Target, a bacterial tRNA-binding protein: MASIDDFQALDIRAGTITASKDFPEAVKPAYQLWIDFGEALGQKKSSAQLTDLYTKEELIGKQVLAVVNFPDRQIAGFRSEVLVLGLYSENGVVLIQPDKQIYNGSKLG

Starting antibody Fv: VH: EVQLVESGGGLVQPGGSLRLSCAASGFTIEFNGMHWVRQAPGKGLEWVAGIFPQDGKTYYADSVKGRFTISADTSKNTAYLQMNSLRAEDTAVYYCARSISRYSTGFDYWGQGTLVTVSS VL: DIQMTQSPSSLSASVGDRVTITCRASQDIDEALAWYQQKPGKAPKLLISWGDQLKSGVPSRFSGSGSGTDFTLTISSLQPEDFATYYCQQSYSYPRTFGQGTKVEIK

Co-folded model of the target and the binder:
């Protein structure tokens, strides 16, 4: 059973995807993403399994939500620093986005 | 569709002033970077200034610091370049350009440019 | 400030040729490099961001490579519409700086 303390332990921020690349070394199909979380947090990298519903080109400029306070994960030669949030669907992973444009680095609460 | 339209260029004497405008449509400048890039006749590109309206932070090339001021009016979706103490070497076409964010690589949209001529 | 040096400053080529243009940064800029195409009387057009990310709508004959200090733009089979001046630009730090340009002319 999760508590409010578990929720508050997660640091979830809005960011804007600035670059995306194919990630052929990944075991499951994925993109490598670079995401701007504002001046304080800076740019972060993520591996995200978004290939079913998104082209890498259409991801550029989209806002996403990500957990920014997990330990980094090394995946092949790529260091994934944040966990991009998505919803599982029958057709693939659907991104979670802010309903309106928001400043990069805005905190989920 | 994203569009950037520069205006305010013209002929001005050395030591004079001009204010350039960049009217944006198809996106809200508040969430992007807005930049001025100039090109002297027959020469290459030189980045001049940038602003990020989200936090109001501004950046300038050394060649224009203290003389030029970039600003943005998000209510008009317009960026500005105030150019003071103009010199002959400021003669150029001035382009307005957009970056997705502070950390993005490159400028994905450009205006058609406005000519500034500084001549006695 | 980060200095960007393009080579060559100009070149002549025929339709169908493979063309390469290089760009060297005065310091390590990671992969933070863009390439632009500019035709006379027109604004620059972004071709490639982040070293090798082809912008949507740009023909696949354009490609970018490199990281650190040395970057290359390649046009695999030159087309008549590719005769233009090409610029690199670093986006690692402010001020943003451009290479001096490479003019590609028809032979």
């Amino acid at each position: 059973m999760a508590s409010i303390d578990d929720f508050q332990a997660l640091d979830i921020r809005a960011g804007t995807i600035t670059a995306s690349k194919d990630f052929p070394e990944a075991v499951k199909p994925a993109y490598q993403l670079w995401i701007d979380f504002g001046e304080a947090l800076g740019q972060k990298k993520s591996s995200a399994q978004l290939t079913d519903l998104y082209t890498k080109e259409e991801l550029i400029g989209k806002q996403v939500l990500a957990v920014v306070n997990f330990p980094d994960r090394q995946i092949a030669g790529f260091r994934s620093e944040v966990l991009v949030l998505g919803l599982y669907s029958e057709n693939g992973v659907v991104l979670i986005q802010p309903d309106k444009q928001i400043y990069n680095g805005s905190k989920l609460g | 569709e994203v569009q950037l339209v520069e205006s305010g260029g013209g002929l001005v004497q050395p030591g004079g002033s001009l204010r350039l405008s960049c009217a944006a449509s198809g996106f809200t400048i508040e969430f992007n970077g807005m930049h001025w890039v100039r090109q002297a006749p027959g020469k290459g590109l030189e980045w001049v200034a940038g602003i990020f309206p989200q936090d109001g932070k501004t950046y300038y090339a050394d060649s224009v610091k203290g003389r030029f001021t970039i600003s943005a009016d998000t209510s008009k979706n317009t960026a500005y370049l105030q150019m003071n103490s103009l010199r002959a070497e400021d003669t150029a076409v001035y382009y307005c350009a957009r970056s997705i964010s502070r950390y993005s690589t490159g400028f994905d949209y450009w205006g058609q440019g406005t000519l500034v001529t500084v001549s006695s | 400030d980060i200095q960007m040096t393009q080579s060559p400053s100009s070149l002549s080529a025929s339709v169908g040729d493979r063309v390469t243009i290089t760009c060297r940064a005065s310091q390590d800029i990671d992969e933070a490099l863009a390439w632009y195409q500019q035709k006379p009387g027109k604004a620059p057009k972004l071709l490639i961001s982040w070293g090798d990310q082809l912008k949507s709508g740009v023909p696949s004959r354009f490609s970018g490579s490199g990281s650190g200090t040395d970057f290359t733009l390649t046009i695999s089979s030159l087309q008549p519409e590719d005769f233009a001046t090409y610029y690199c630009q670093q986006s690692y730090s402010y001020p943003r700086t451009f290479g001096q340009g490479t003019k590609v002319e028809i032979k």

The site spans target strands carrying Thr18, Lys21, Trp34, Asp36 and Gln43, and loops carrying Glu39 and Gln101 to Asn104. The light chain sits around target Lys21, and the heavy chain covers the rest. Numbering is sequential along each chain.

All structures and outcomes here are computed, and none has been confirmed by experiment. Each design is made from and compared with the current lead, initially the starting antibody.

## Design 1

Heavy-chain Gln54, in CDR-H2, rests against target Tyr103 and hydrogen-bonds to the backbone of target Asn104. What does Gln54Arg do?

Prediction: Computed binding goes down sharply. No reliable pose emerges, perhaps because the longer, charged arginine cannot reproduce glutamine's hydrogen bond.

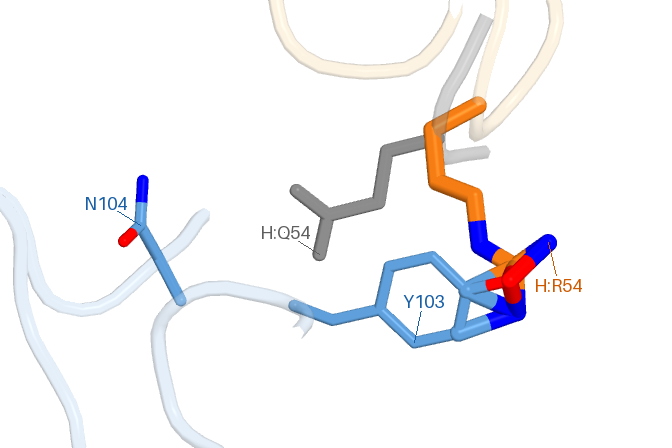
Heavy-chain Gln54Arg, with the old side chain gray, the new one orange, and target Tyr103 and Asn104 blue. Each close-up shows one of several predicted models, with close polar atoms joined by dashes; a bond that most other predictions lack is treated as absent in the text.

## Design 2

Light-chain Trp50, in CDR-L2, lies against target Ala19, Lys21 and Trp34. How does Trp50Thr fare?

Prediction: Computed binding is about the same, and the edit is not kept. Threonine only grazes target Ala19 and Lys21, suggesting that tryptophan's bulk brings little net benefit.

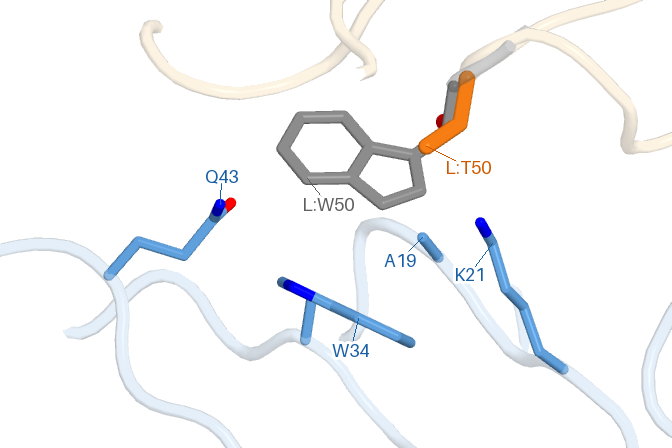
Light-chain Trp50Thr with target Ala19, Lys21 and Trp34.

## Design 3

Heavy-chain Arg102 (CDR-H3) brushes target Asp36 and Glu39, while light-chain Glu31 (CDR-L1) forms a salt bridge with target Lys21. What follows from Arg102Ile + Glu31Asp?

Prediction: Computed binding hardly moves, so the current lead stays. Isoleucine finds no steady partner. Aspartate keeps the bridge, which may cushion the change, although light-chain Asp52 loses its own bridge to that lysine.

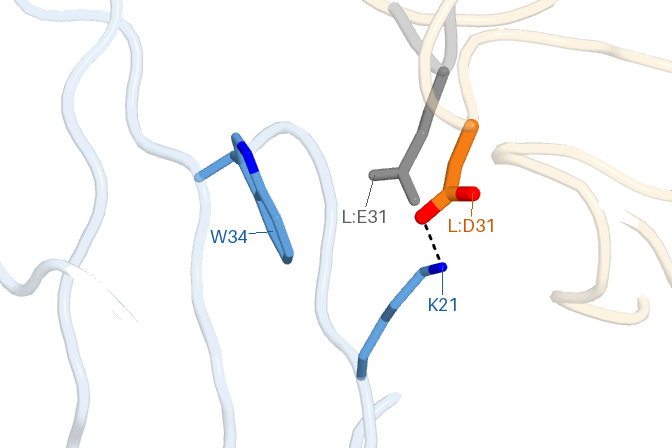
Light-chain Glu31Asp with target Lys21 and Trp34.

## Design 4

Heavy-chain Lys57 (CDR-H2) pairs with target Glu39, and heavy-chain Ile100 (CDR-H3) skims target Thr16, Ile17, Ile60 and Gly61. What about Lys57Trp + Ile100Ser?

Prediction: The pair is predicted to impair binding severely, and the antibody cannot be placed with confidence. Tryptophan cannot form lysine's salt bridge, but either edit could be responsible.

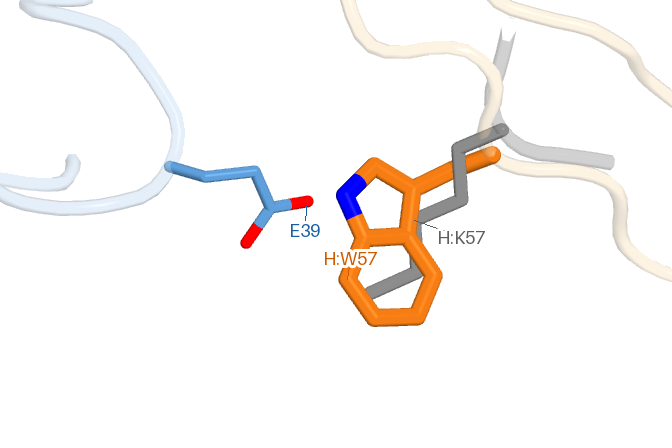
Heavy-chain Lys57Trp with target Glu39.

## Design 5

Heavy-chain Asp55 (CDR-H2) sits near the like charge of target Glu39, and heavy-chain Ser104 (CDR-H3) contacts target Thr18. How does Asp55Glu + Ser104Asn compare?

Prediction: Computed binding goes up, and this becomes the current lead. The new glutamate also neighbours an acid, target Asp36. The asparagine lightly touches target Gln43, while heavy-chain Thr105 settles against target Thr18. The loop may fit better, but neither edit can be credited alone.

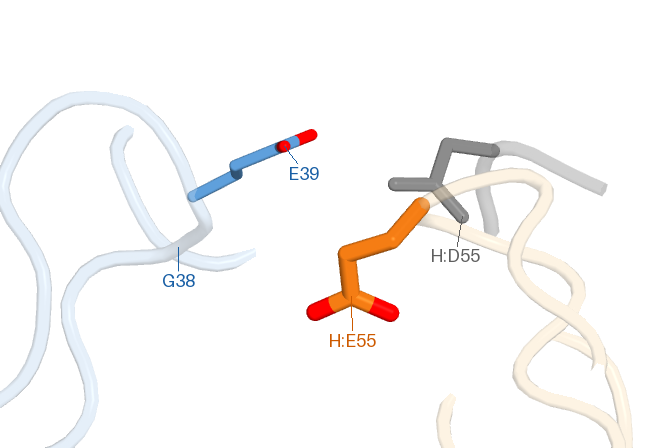
Heavy-chain Asp55Glu with target Gly38 and Glu39.

## Design 6

In the current lead, heavy-chain Gln54 still meets target Tyr103 and the backbone of target Asn104. What does Gln54Arg do in this setting?

Prediction: Modelled binding is weaker. Arginine stays against the tyrosine but loses the backbone hydrogen bond, which probably depends on the length and shape of glutamine.

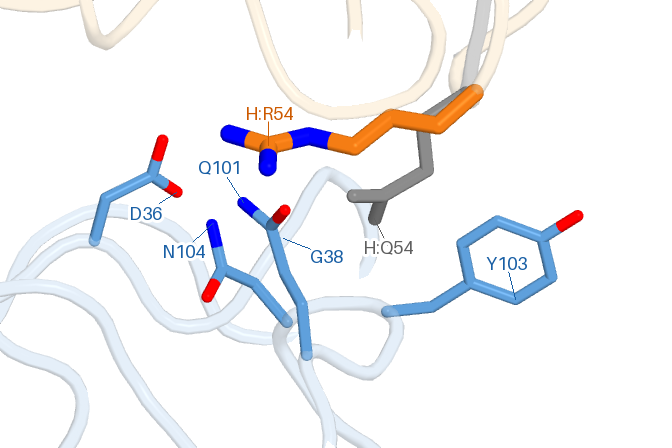
Heavy-chain Gln54Arg with target Gln101, Tyr103 and Asn104.

## Design 7

Heavy-chain Ser101, in CDR-H3, nestles against target Asp36 and hydrogen-bonds to it. What happens with Ser101Glu?

Prediction: Computed binding drops steeply, with no dependable pose. A larger, negative side chain probably crowds the site and repels the aspartate.

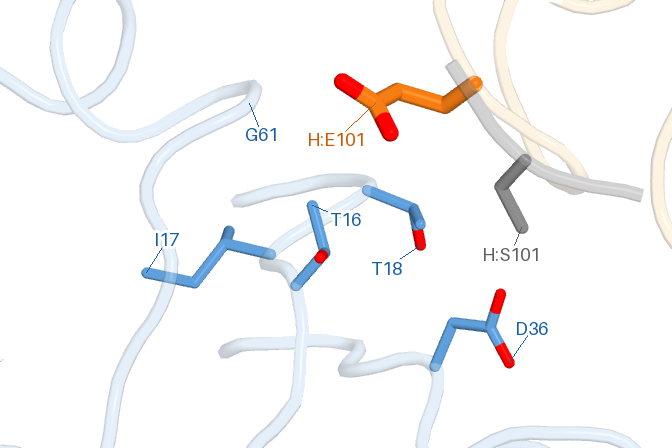
Heavy-chain Ser101Glu with target Thr16, Thr18 and Asp36.

## Design 8

Heavy-chain Phe31, in CDR-H1, lies across target Gln101, Ile102 and Tyr103. What is the effect of Phe31Arg?

Prediction: Modelled binding is much weaker. Arginine reaches the same residues, so contacts alone do not explain the loss. This patch may prefer a nonpolar ring to a flexible, charged chain.

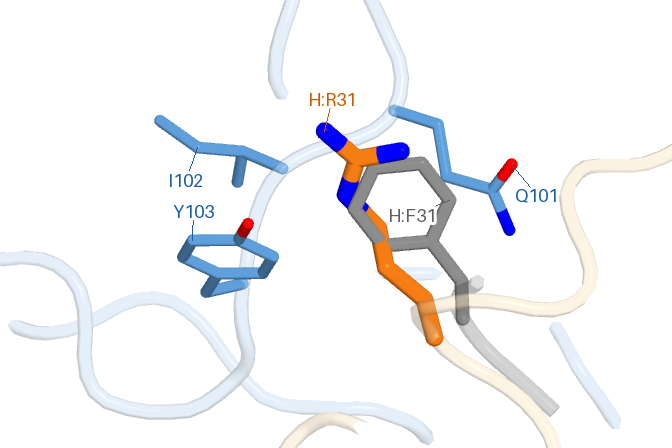
Heavy-chain Phe31Arg with target Gln101, Ile102 and Tyr103.

## Design 9

Heavy-chain Phe31 covers that same patch, and heavy-chain Arg102 grazes target Asp36 and Glu39. How does Phe31Asp + Arg102Tyr fare?

Prediction: Computed binding goes far down, and the pose is uncertain. Losing the phenylalanine ring is a plausible cause, given Design 8, though the tyrosine may contribute.

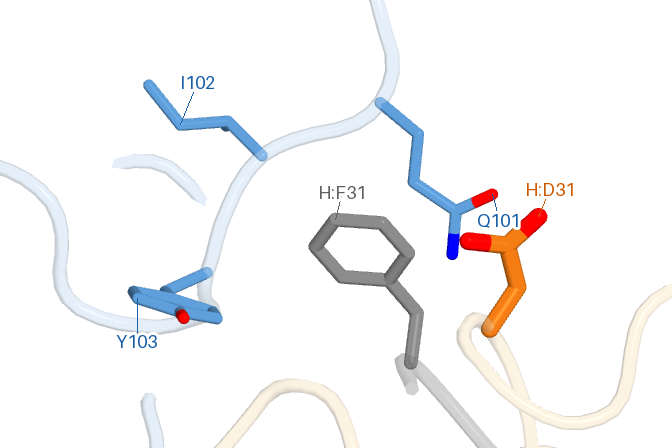
Heavy-chain Phe31Asp with target Gln101, Ile102 and Tyr103.

## Design 10

In CDR-H3, heavy-chain Ser101 hydrogen-bonds to target Asp36, and heavy-chain Thr105 rests on target Thr18. What comes of Ser101Arg + Thr105Phe?

Prediction: These edits are predicted to impair binding greatly, leaving no trustworthy pose. Although arginine complements aspartate in charge, the two bulky replacements may not fit. Their effects cannot be separated.

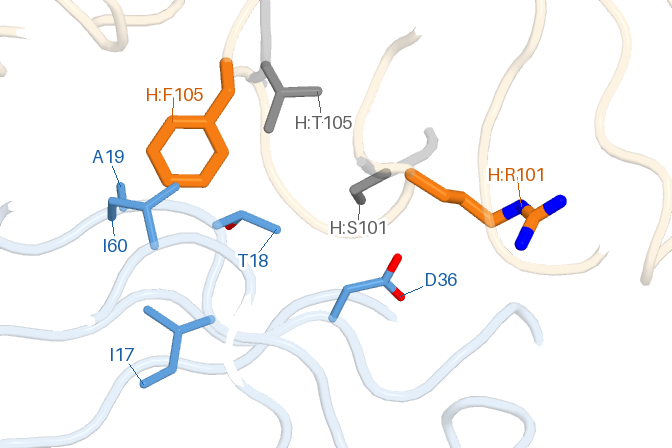
Heavy-chain Ser101Arg + Thr105Phe laid onto the earlier design's pose, with target Thr18, Asp36 and Ile60.

## Design 11

Heavy-chain Ser101 offers its hydroxyl to target Asp36. What does Ser101Thr change?

Prediction: Computed binding goes down. Threonine keeps the hydrogen bond and adds contact with target Thr16 and Thr18, while heavy-chain Ile100 meets target Gly61. These gains do not explain the result; possibly even an extra methyl group strains the fit.

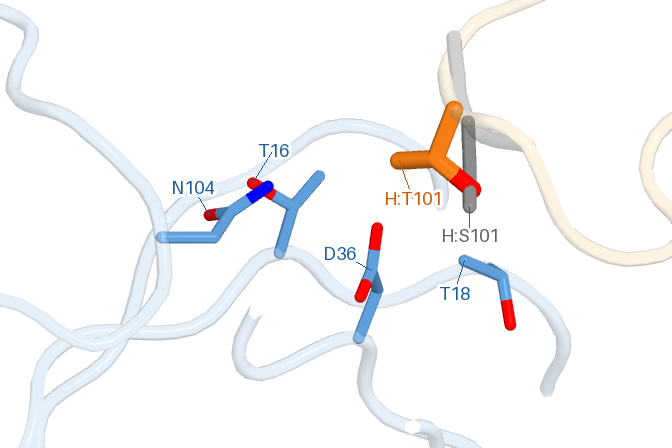
Heavy-chain Ser101Thr with target Thr16, Thr18 and Asp36.

## Design 12

Heavy-chain Ile100 skims target Ile17, Thr18, Ile60 and Gly61, while heavy-chain Thr105 leans on target Thr18. What about Ile100Val + Thr105Ala?

Prediction: Modelled binding is far weaker. Valine sits against target Gly61, but alanine makes no lasting contact. The lost packing at target Thr18 may matter, though neither edit is tested alone.

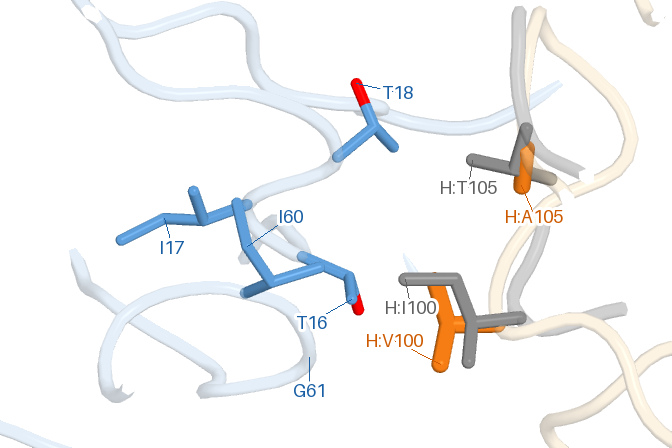
Heavy-chain Ile100Val + Thr105Ala with target Thr18, Ile60 and Gly61.

## Design 13

Heavy-chain Tyr103, in CDR-H3, covers target Asp36, Gly42 and Gln43. How does Tyr103Trp compare?

Prediction: The edit is predicted to impair binding. Tryptophan keeps those neighbours and adds target Gly38, so the contacts leave the decline unexplained. Tyrosine's shape may suit this surface better.

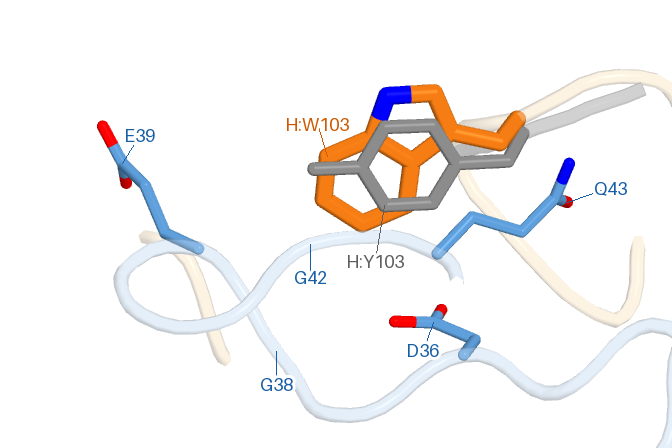
Heavy-chain Tyr103Trp with target Asp36, Gly38, Gly42 and Gln43.

## Design 14

Light-chain Trp50 still contacts target Ala19, Lys21 and Trp34. What happens with Trp50Phe?

Prediction: Modelled binding is stronger, making this the current lead. The partners are unchanged and do not explain the gain. Perhaps phenylalanine fits more easily than tryptophan while keeping packing that threonine gives up.

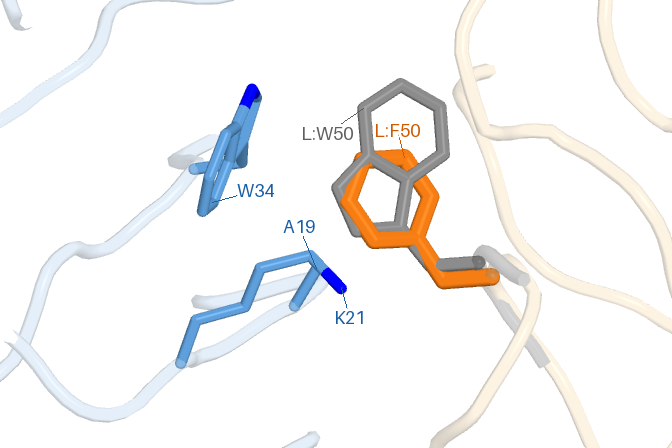
Light-chain Trp50Phe with target Ala19, Lys21 and Trp34.

## Design 15

Heavy-chain Asn104 now hydrogen-bonds to target Gln43, and light-chain Glu31 bridges to target Lys21. What follows from Asn104Thr + Glu31Gly?

Prediction: Computed binding goes down. Threonine only brushes target Thr18 and Gln43, and glycine has no stable partner. Losing either polar interaction could account for this.

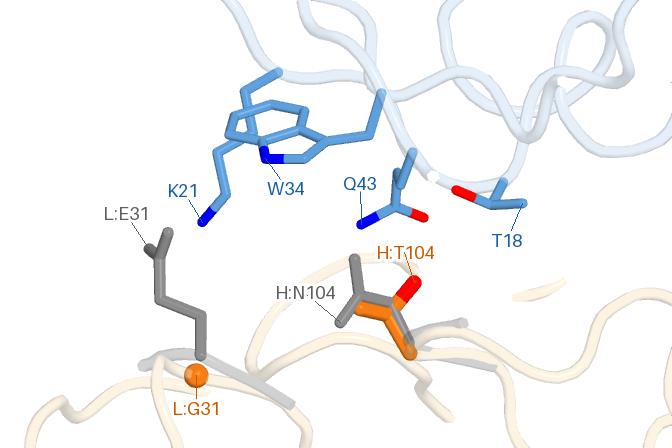
Heavy-chain Asn104Thr + light-chain Glu31Gly with target Thr18, Lys21 and Gln43.

## Design 16

Heavy-chain Tyr103 lies over target Asp36, Gly42 and Gln43, and light-chain Gln53 (CDR-L2) hydrogen-bonds to the backbone of target Ser20. How does Tyr103Thr + Gln53Ser fare?

Prediction: Modelled binding is much weaker. Serine keeps the backbone bond, while threonine hydrogen-bonds to target Gln43 but loses the ring's packing. That loss seems the likelier cause, although the edits come together.

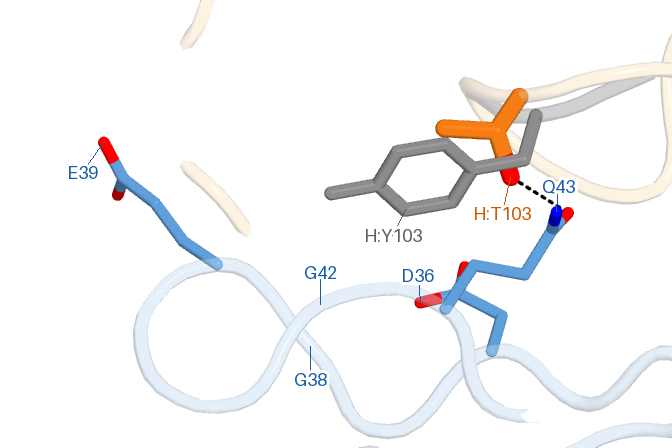
Heavy-chain Tyr103Thr with target Asp36, Gly42 and Gln43.

## Design 17

Heavy-chain Glu30, in CDR-H1, rests against target Tyr103 and hydrogen-bonds to it. What does Glu30Lys do?

Prediction: Computed binding is essentially unchanged, and the current lead stays. Lysine keeps the packing without the hydrogen bond, and light-chain Glu31 loses its bridge to target Lys21. Heavy-chain Glu55 gains packing and a backbone hydrogen bond with target Glu39, which may compensate.

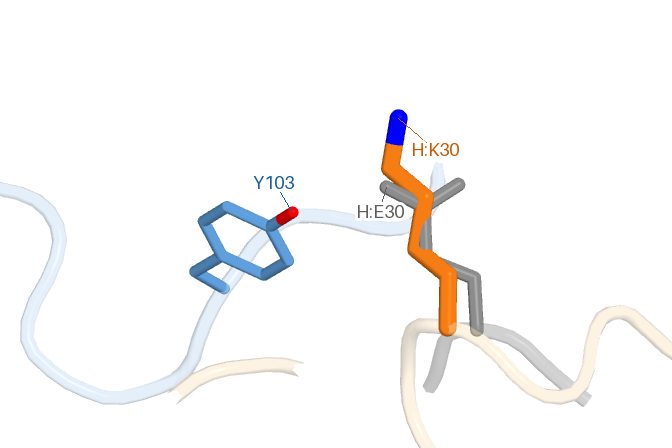
Heavy-chain Glu30Lys with target Tyr103.

## What the predictions favor

The best design overall is Design 14: VH: EVQLVESGGGLVQPGGSLRLSCAASGFTIEFNGMHWVRQAPGKGLEWVAGIFPQEGKTYYADSVKGRFTISADTSKNTAYLQMNSLRAEDTAVYYCARSISRYNTGFDYWGQGTLVTVSS VL: DIQMTQSPSSLSASVGDRVTITCRASQDIDEALAWYQQKPGKAPKLLISFGDQLKSGVPSRFSGSGSGTDFTLTISSLQPEDFATYYCQQSYSYPRTFGQGTKVEIK

It carries heavy-chain Asp55Glu + Ser104Asn and light-chain Trp50Phe. Its predicted binding is much stronger than the starting antibody's, and its interface is modelled with confidence.

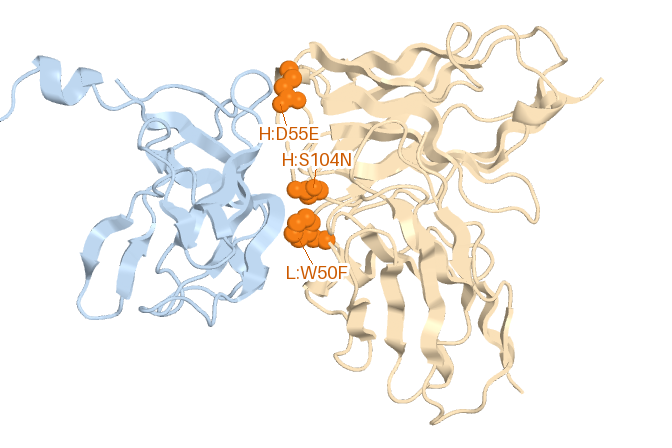
The final complex, with the target pale blue, the antibody pale orange, and side chains that differ from the start as orange spheres.

On the heavy chain, the predictions favor Phe31 and Gln54 against the target loop from Gln101 to Asn104, supplying a nonpolar ring and a hydrogen-bonding amide. Around target Asp36, they favor the small hydroxyl of heavy-chain Ser101 and the ring of heavy-chain Tyr103. On the light chain, Phe50 best suits the patch of target Ala19, Lys21 and Trp34.

Paired edits give less certain support for keeping heavy-chain Lys57 opposite target Glu39, heavy-chain Ile100 and Thr105 against target Ile60 and Thr18, heavy-chain Asn104 beside target Gln43, and an acid at light-chain position 31 facing target Lys21. Heavy-chain positions 30 and 102 appear more tolerant.

The heavy-chain changes to avoid, by these predictions, are charge at position 31, arginine at 54, side chains larger than serine at 101, and tryptophan or probably a small residue at 103. Extra contacts alone do not ensure stronger predicted binding.